Client: The target is a type II toxin-antitoxin system RelE/ParE family toxin from Verrucomicrobiota.

Target sequence: MKQLVVLADAAEDLEAARDFYNAQEPGVGEYCVDSLLADIESLGRFSGIHPLHFDFHRMLASRFPFGIYYQEHGDETQVFAVLDLRRNPNWIRKELGKREV

Starting minibinder: MEELEKILLEAAKYLKEVKENPESEELKKKFSESATIVEKHFTKKEIKEVLKRNGYSDEEIEQVAKYIIGGEFNPEDYPYLNQ

This is the structural model for those sequences.
Amino acid sequence: MKQLVVLADAAEDLEAARDFYNAQEPGVGEYCVDSLLADIESLGRFSGIHPLHFDFHRMLASRFPFGIYYQEHGDETQVFAVLDLRRNPNWIRKELGKREV
Amino acid sequence: MEELEKILLEAAKYLKEVKENPESEELKKKFSESATIVEKHFTKKEIKEVLKRNGYSDEEIEQVAKYIIGGEFNPEDYPYLNQ
């Protein structure tokens, strides 16, 4: 199994998702984050299997419209971003490019 | 017959092999590469149709579609996200 590392930018994405959905309805943000974290944990077994988008593997979240973007580096799976797929694909590409540096 | 359908059938084969040998990084890479091409050229419905006419079980079809396009996620099922 690979070691999972949620990079700081991805952790901030999770907080932003939580805040966004809690603003819509209290409690939905925690449900969203719990669901996203469960998806991320599946990478311990399935890292490397997902299709490539913008030089990242992208796993689609199971319950919310997020792409979970990650790369493999040695024995680590590094989660770079958890981004809302309703955003413009060009915005997503630019955001991933900023984080890869 | 079509080269793209051949790639989809290879992706289904690689997924089955990955599930039988989940520590194989080579098989995971082969599936990821095939899946990347398939995702760009097929809809979820088309993936299921090709696999069904090639003798795949419904369970196998759902697994392949899940890892290429995403399983059960549909943005329309989350109306509060469209507002």

Consultant: Every structure and outcome here is a computed prediction, not a measurement.

Client: The first variant makes the binder replacements K19L and E39S. K19, in helix 1, has no steady target contact. E39, in helix 2, rests against target P51 and H53, hydrogen-bonds to H53 and forms a salt bridge with R58. What does the pair do to the strength of the complex?

Consultant: It is predicted to strengthen it, so this becomes the parent sequence, the base for further replacements. L19 meets target F46 and binder A35 settles on target P51, while S39 only grazes P51 and H53. The added hydrophobic contact may outweigh the lost polar bonds.

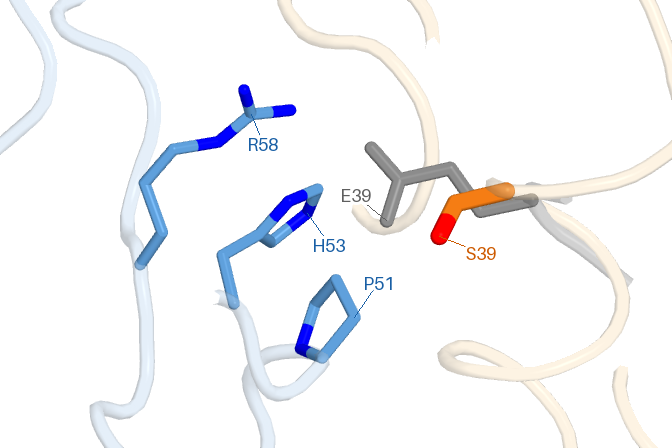
E39S beside target P51, H53 and R58, with the old side chain gray, the new one orange and target residues blue. These views use one predicted model apiece and draw its polar contacts as dashes; only those that persist from model to model count as bonds in the text.

Client: Binder E25, in helix 2, lies near the like charge of target E72. With E25Y, would the binder hold on more firmly?

Consultant: No, less firmly by prediction, and the parent sequence stays. Y25 only brushes target K2. Removing the repulsion apparently does not pay when the ring finds so little to lie against.

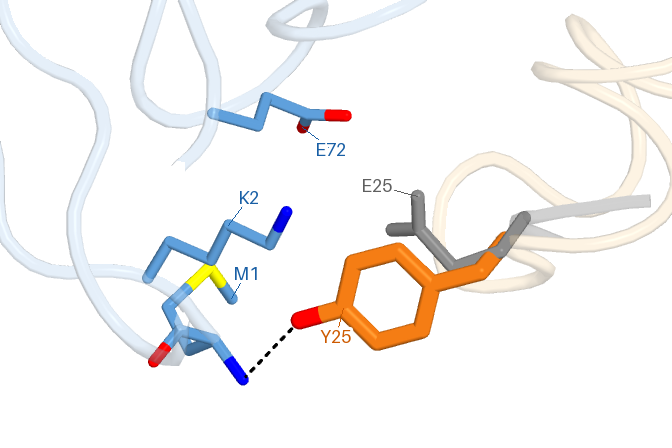
E25Y with target M1, K2 and E72.

Client: Binder loop residues P22 and G70 graze target R45 and L60, respectively, and K28 in helix 2 hydrogen-bonds to the backbone of target R45 and S47. Do P22T, K28N and G70S bring stronger binding than the parent sequence?

Consultant: No, predicted binding weakens. T22 lies against target R45, and S70 meets target L60 and bonds through its backbone to R58. N28 keeps the bond to target S47 and touches I49, but loses the R45 bond. That loss may matter, as may binder A35 leaving target P51, though the three replacements cannot be judged separately.

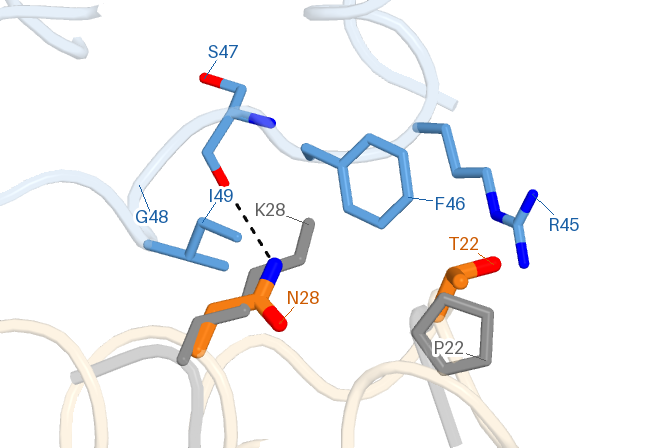
K28N and P22T along target R45 through I49.

Client: Binder L19 touches target F46, S32 in helix 2 sits against target I49 and bonds to the H50 backbone, and loop residue Y78 has no steady partner. What do L19W, S32W and Y78R do to the complex?

Consultant: They greatly weaken it in the prediction. No reliable binding arrangement emerges, so the new contacts are unknown. Tryptophan may be too bulky where a small serine approaches the target backbone, but either other replacement could contribute.

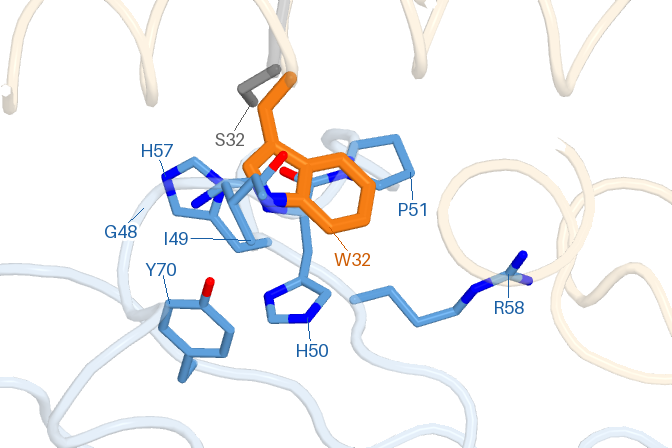
S32W laid onto the parent sequence's pose, near target I49, H50, P51 and H57.

Client: Binder K28 bonds to the backbone of target R45 and S47, while loop residue Y80 has no lasting contact. Would K28R with Y80N give a firmer hold?

Consultant: No, a looser one is expected. R28 bonds to target S47 and touches I49, but the R45 bond is gone, and N80 finds no partner. Keeping the positive charge seems insufficient, perhaps because lysine's shape matters too.

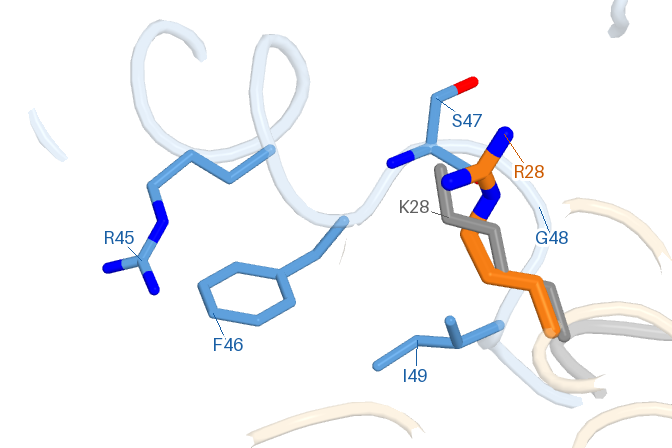
K28R along target R45 through I49.

Client: Does K28H alone, replacing that same backbone-bonding lysine, produce stronger binding?

Consultant: No, computed binding weakens. H28 lies against target F46 and I49 and keeps the S47 bond. Asparagine, arginine and histidine all lose the bond to target R45, which suggests that lysine's flexible reach and compact amino group suit this stretch of backbone.

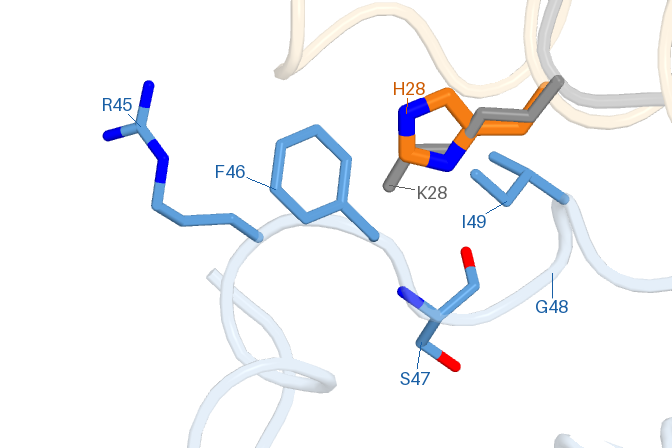
K28H with target R45, F46, S47 and I49.

Client: Binder S32 contacts target I49 and the H50 backbone. In the binder's loop, E72 has no steady contact and F73 rests on target P65. How do S32N, E72P and F73W affect the strength of the complex?

Consultant: They lower it, according to the prediction. Yet N32 keeps serine's contacts, P72 meets target S62, and W73 spreads over target L60, F64, P65 and L85 while bonding to the A61 backbone. Binder A35 leaves target P51, but the contacts do not readily explain the result.

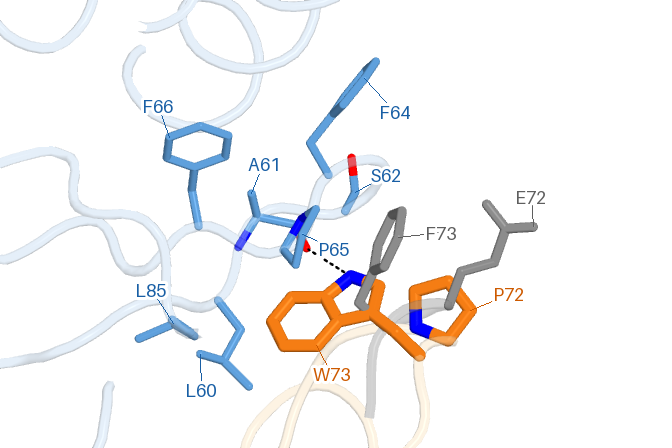
F73W and E72P near target L60, A61, S62, F64, P65 and L85.

Client: Binder L15, in helix 1, grazes target I49. F31 and S32, in helix 2, press against it, with S32 also bonding to target H50. Would L15V, F31H and S32N make the binder grip more firmly?

Consultant: No, the modelled grip is weaker. The binder shifts, V15 loses contact, H31 bonds to the target's I49 backbone, and N32 bonds to target G48 instead of H50. Binder K28 and T36 lose their bonds to target R45 and L52, so helix 2 may be less well seated. Both variants containing S32N fare worse, although neither isolates it.

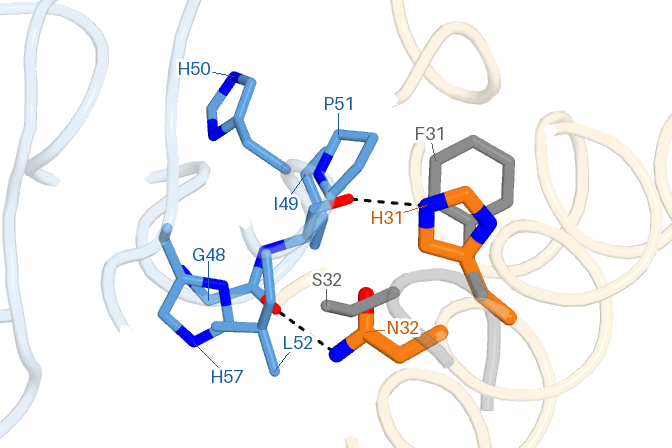
S32N and F31H beside target G48 through L52 and H57.

Client: Binder S39 only skims target P51 and H53. Does restoring glutamate with S39E give stronger binding than the parent sequence?

Consultant: Yes, stronger binding is predicted, and this becomes the parent sequence. E39 again touches target P51, hydrogen-bonds to H53 and pairs with R58, probably thanks to its length and negative charge. Only K19L now differs from the start, so the leucine accounts for the first variant's gain.

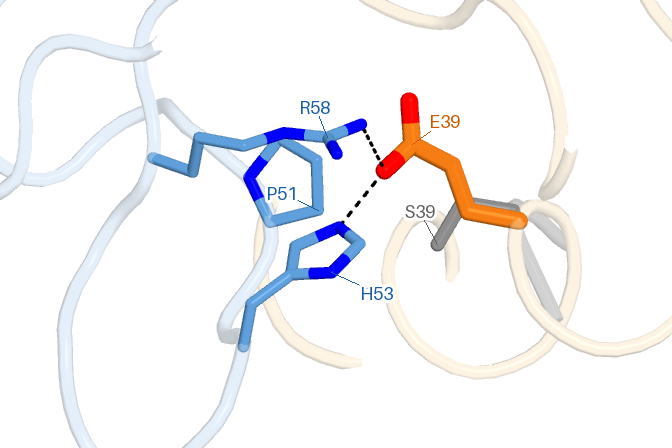
S39E with target P51, H53 and R58.

Client: What does E39A, replacing that partner of target P51, H53 and R58, do to the complex?

Consultant: It weakens the modelled complex. A39 makes no steady contact, and the binder shifts. Alanine and serine both fall short of glutamate, supporting the value of its hydrogen bond and salt bridge.

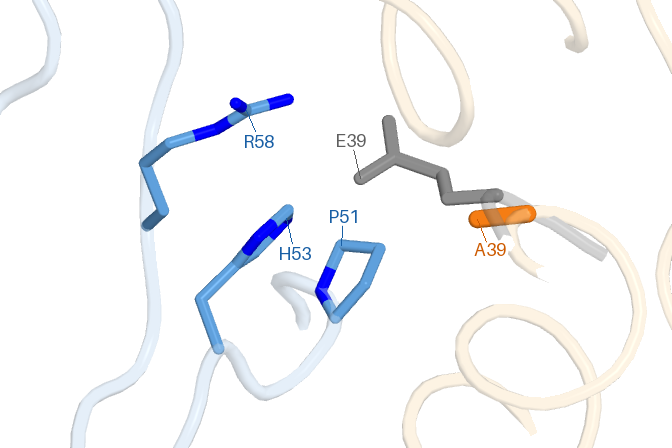
E39A with target P51, H53 and R58.

Client: Binder E39 has those same partners, F73 touches target P65, L85 and R86, and loop residue P79 has no steady contact. With E39S, F73W and P79E, would the hold be firmer?

Consultant: No, it is predicted to be less firm. In a shifted pose, W73 contacts target L60, F64, P65, F66 and L85 and bonds to the A61 and F64 backbone, while E79 stays free. S39 gives up glutamate's polar bonds, which plausibly costs more than the larger ring supplies.

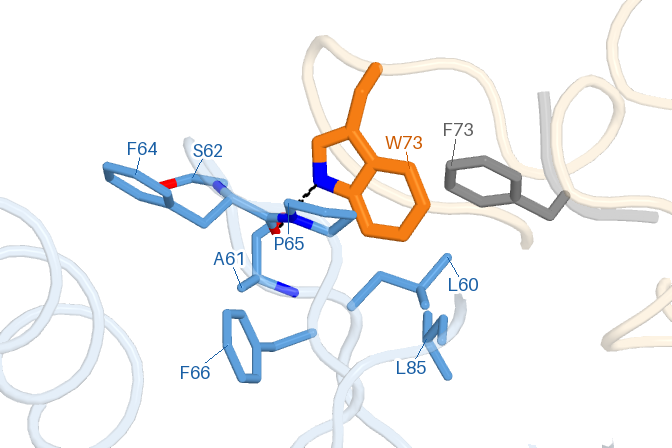
F73W near target L60, A61, F64, P65, F66 and L85, with the old binder laid onto the new pose.

Client: Does P79E by itself, at that noncontacting loop position, bring stronger binding?

Consultant: No, predicted binding roughly matches the parent sequence, which stays. E79 has no steady partner either, likely explaining the indifference.

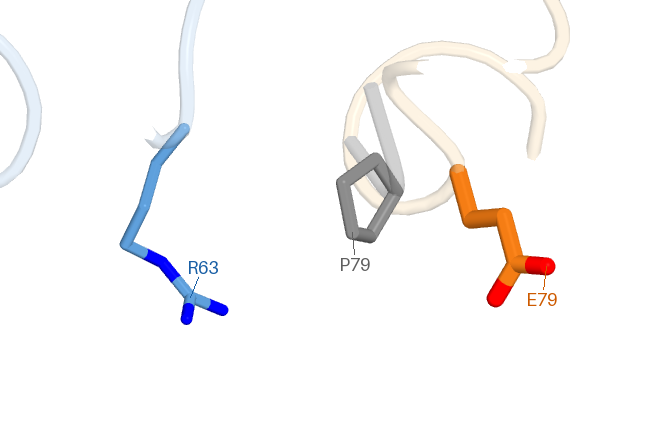
P79E with target R63.

Client: Binder F31 rests on target I49, F73 on target P65, L85 and R86, and P79 is unengaged. What do F31T, F73W and P79E do to the strength of the complex?

Consultant: They are predicted to increase it, and all three enter the parent sequence. T31 only grazes target I49, E79 remains free, and W73 lies against target F64, P65 and L85, bonding to the F64 backbone. The binder shifts, and its Y67 gains a bond to the target's I49 backbone and contact with P51. Tryptophan offers a hydrogen-bond donor that phenylalanine lacks, and the smaller threonine may permit reseating, but their shares are unresolved.

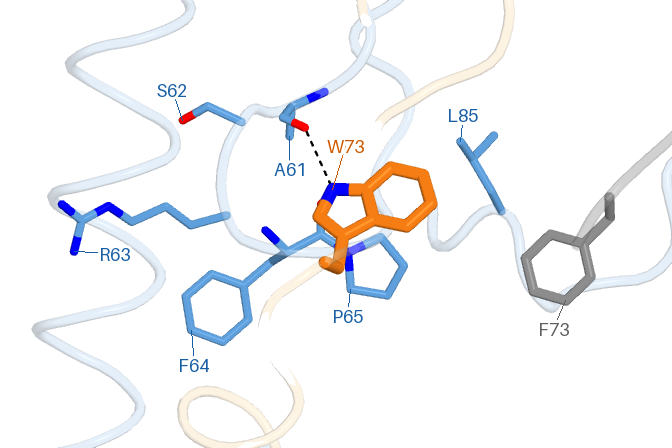
F73W near target F64, P65 and L85, with the old binder laid onto the new pose.

Client: Binder E2, near the amino terminus, has no steady target contact. Would E2S make the binder hold on more firmly?

Consultant: Yes, more firmly in the prediction, so it joins the parent sequence. S2 makes no steady contact either, and the contacts do not explain the gain.

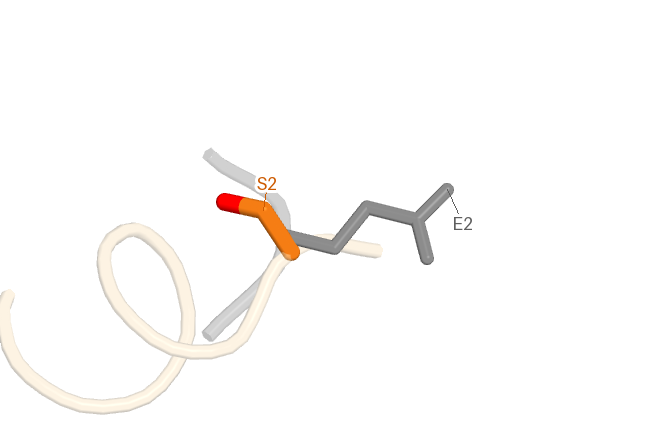
E2S, with no target residue close enough to draw.

Client: Binder I69, in helix 4, and the neighboring G70 both skim target L60, while loop residue D77 skims target Y21 and R86. Do I69K, G70A and D77E bring stronger binding?

Consultant: No, computed binding is about the same, and the parent sequence is kept. K69 still grazes target L60, A70 rests against it, and E77 has no steady partner. Gains elsewhere, including binder Y78 against target R63 and F64, may offset binder Y80 and L81 leaving target F20 and R86.

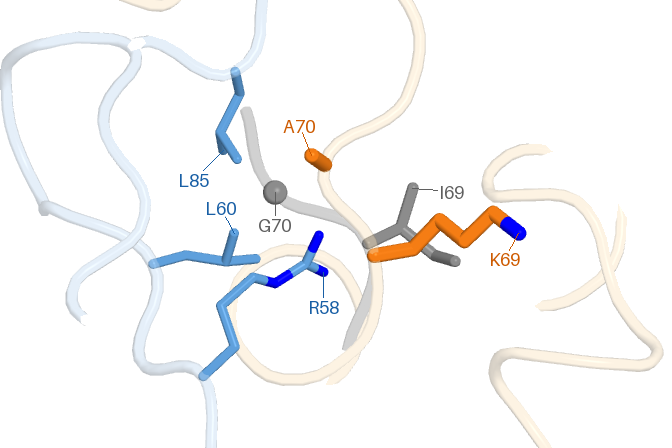
G70A and I69K with target R58, L60 and L85.

Client: Binder E46, in helix 3, and loop residue E72 lack steady contacts, and I69 brushes target L60. What do E46Q, I69M and E72G do to the complex?

Consultant: They strengthen it in the prediction and are carried forward. Q46 and G72 have no steady partners, and M69 still only brushes target L60. However, binder D77 gains a salt bridge with target R63, and binder Y78 meets target F64. Glycine may let the loop settle differently, though no single replacement can take the credit.

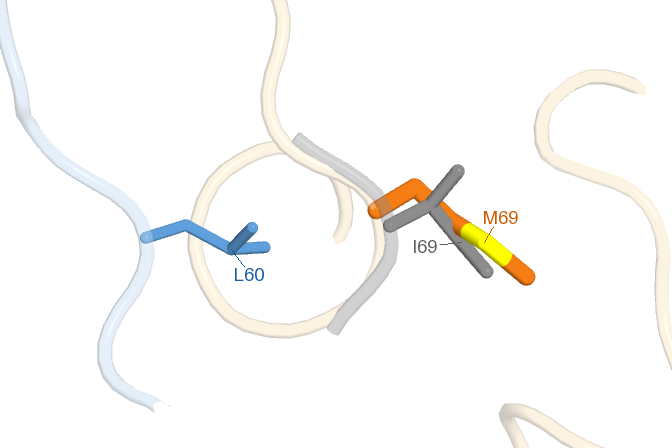
I69M beside target L60.

Client: Which design comes out best overall?

Consultant: That one, which is predicted to bind far better than the start. It carries E2S, K19L, F31T, E46Q, I69M, E72G, F73W and P79E.

Final sequence: MSELEKILLEAAKYLKEVLENPESEELKKKTSESATIVEKHFTKKQIKEVLKRNGYSDEEIEQVAKYIMGGGWNPEDYEYLNQ

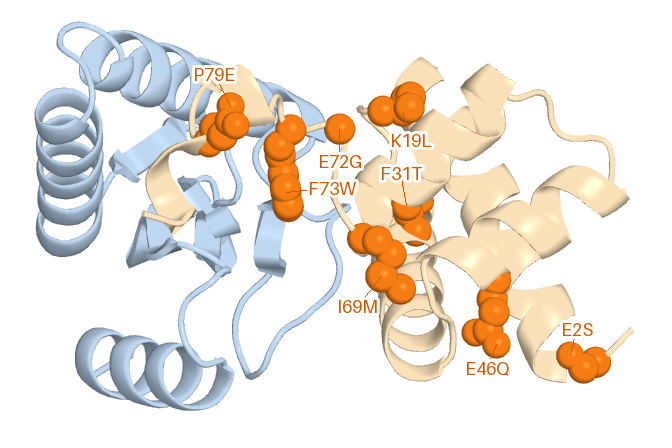
The whole final complex, with the target pale blue, the binder pale orange and side chains that differ from the start as orange spheres.

Client: What does this target want from a binder?

Consultant: The predictions favor hydrophobic cover for target F46, I49 and P51, supplied by binder residues including V18, L19, A35 and Y67. Alongside it, they favor hydrogen bonds to the target backbone from lysine at 28, a small serine at 32, T36 and Y67, and a glutamate at 39 to reach target H53 and R58.

On the target's F64, P65 and L85 patch, they favor a large aromatic at binder position 73, with D77 pairing with target R63 nearby. Tryptophan is part of a gain only alongside T31 and E39, so its extra contacts are no guarantee.

They argue against replacing K28, shortening E39 or putting tyrosine at 25 and, less certainly because other replacements come along, against enlarging S32.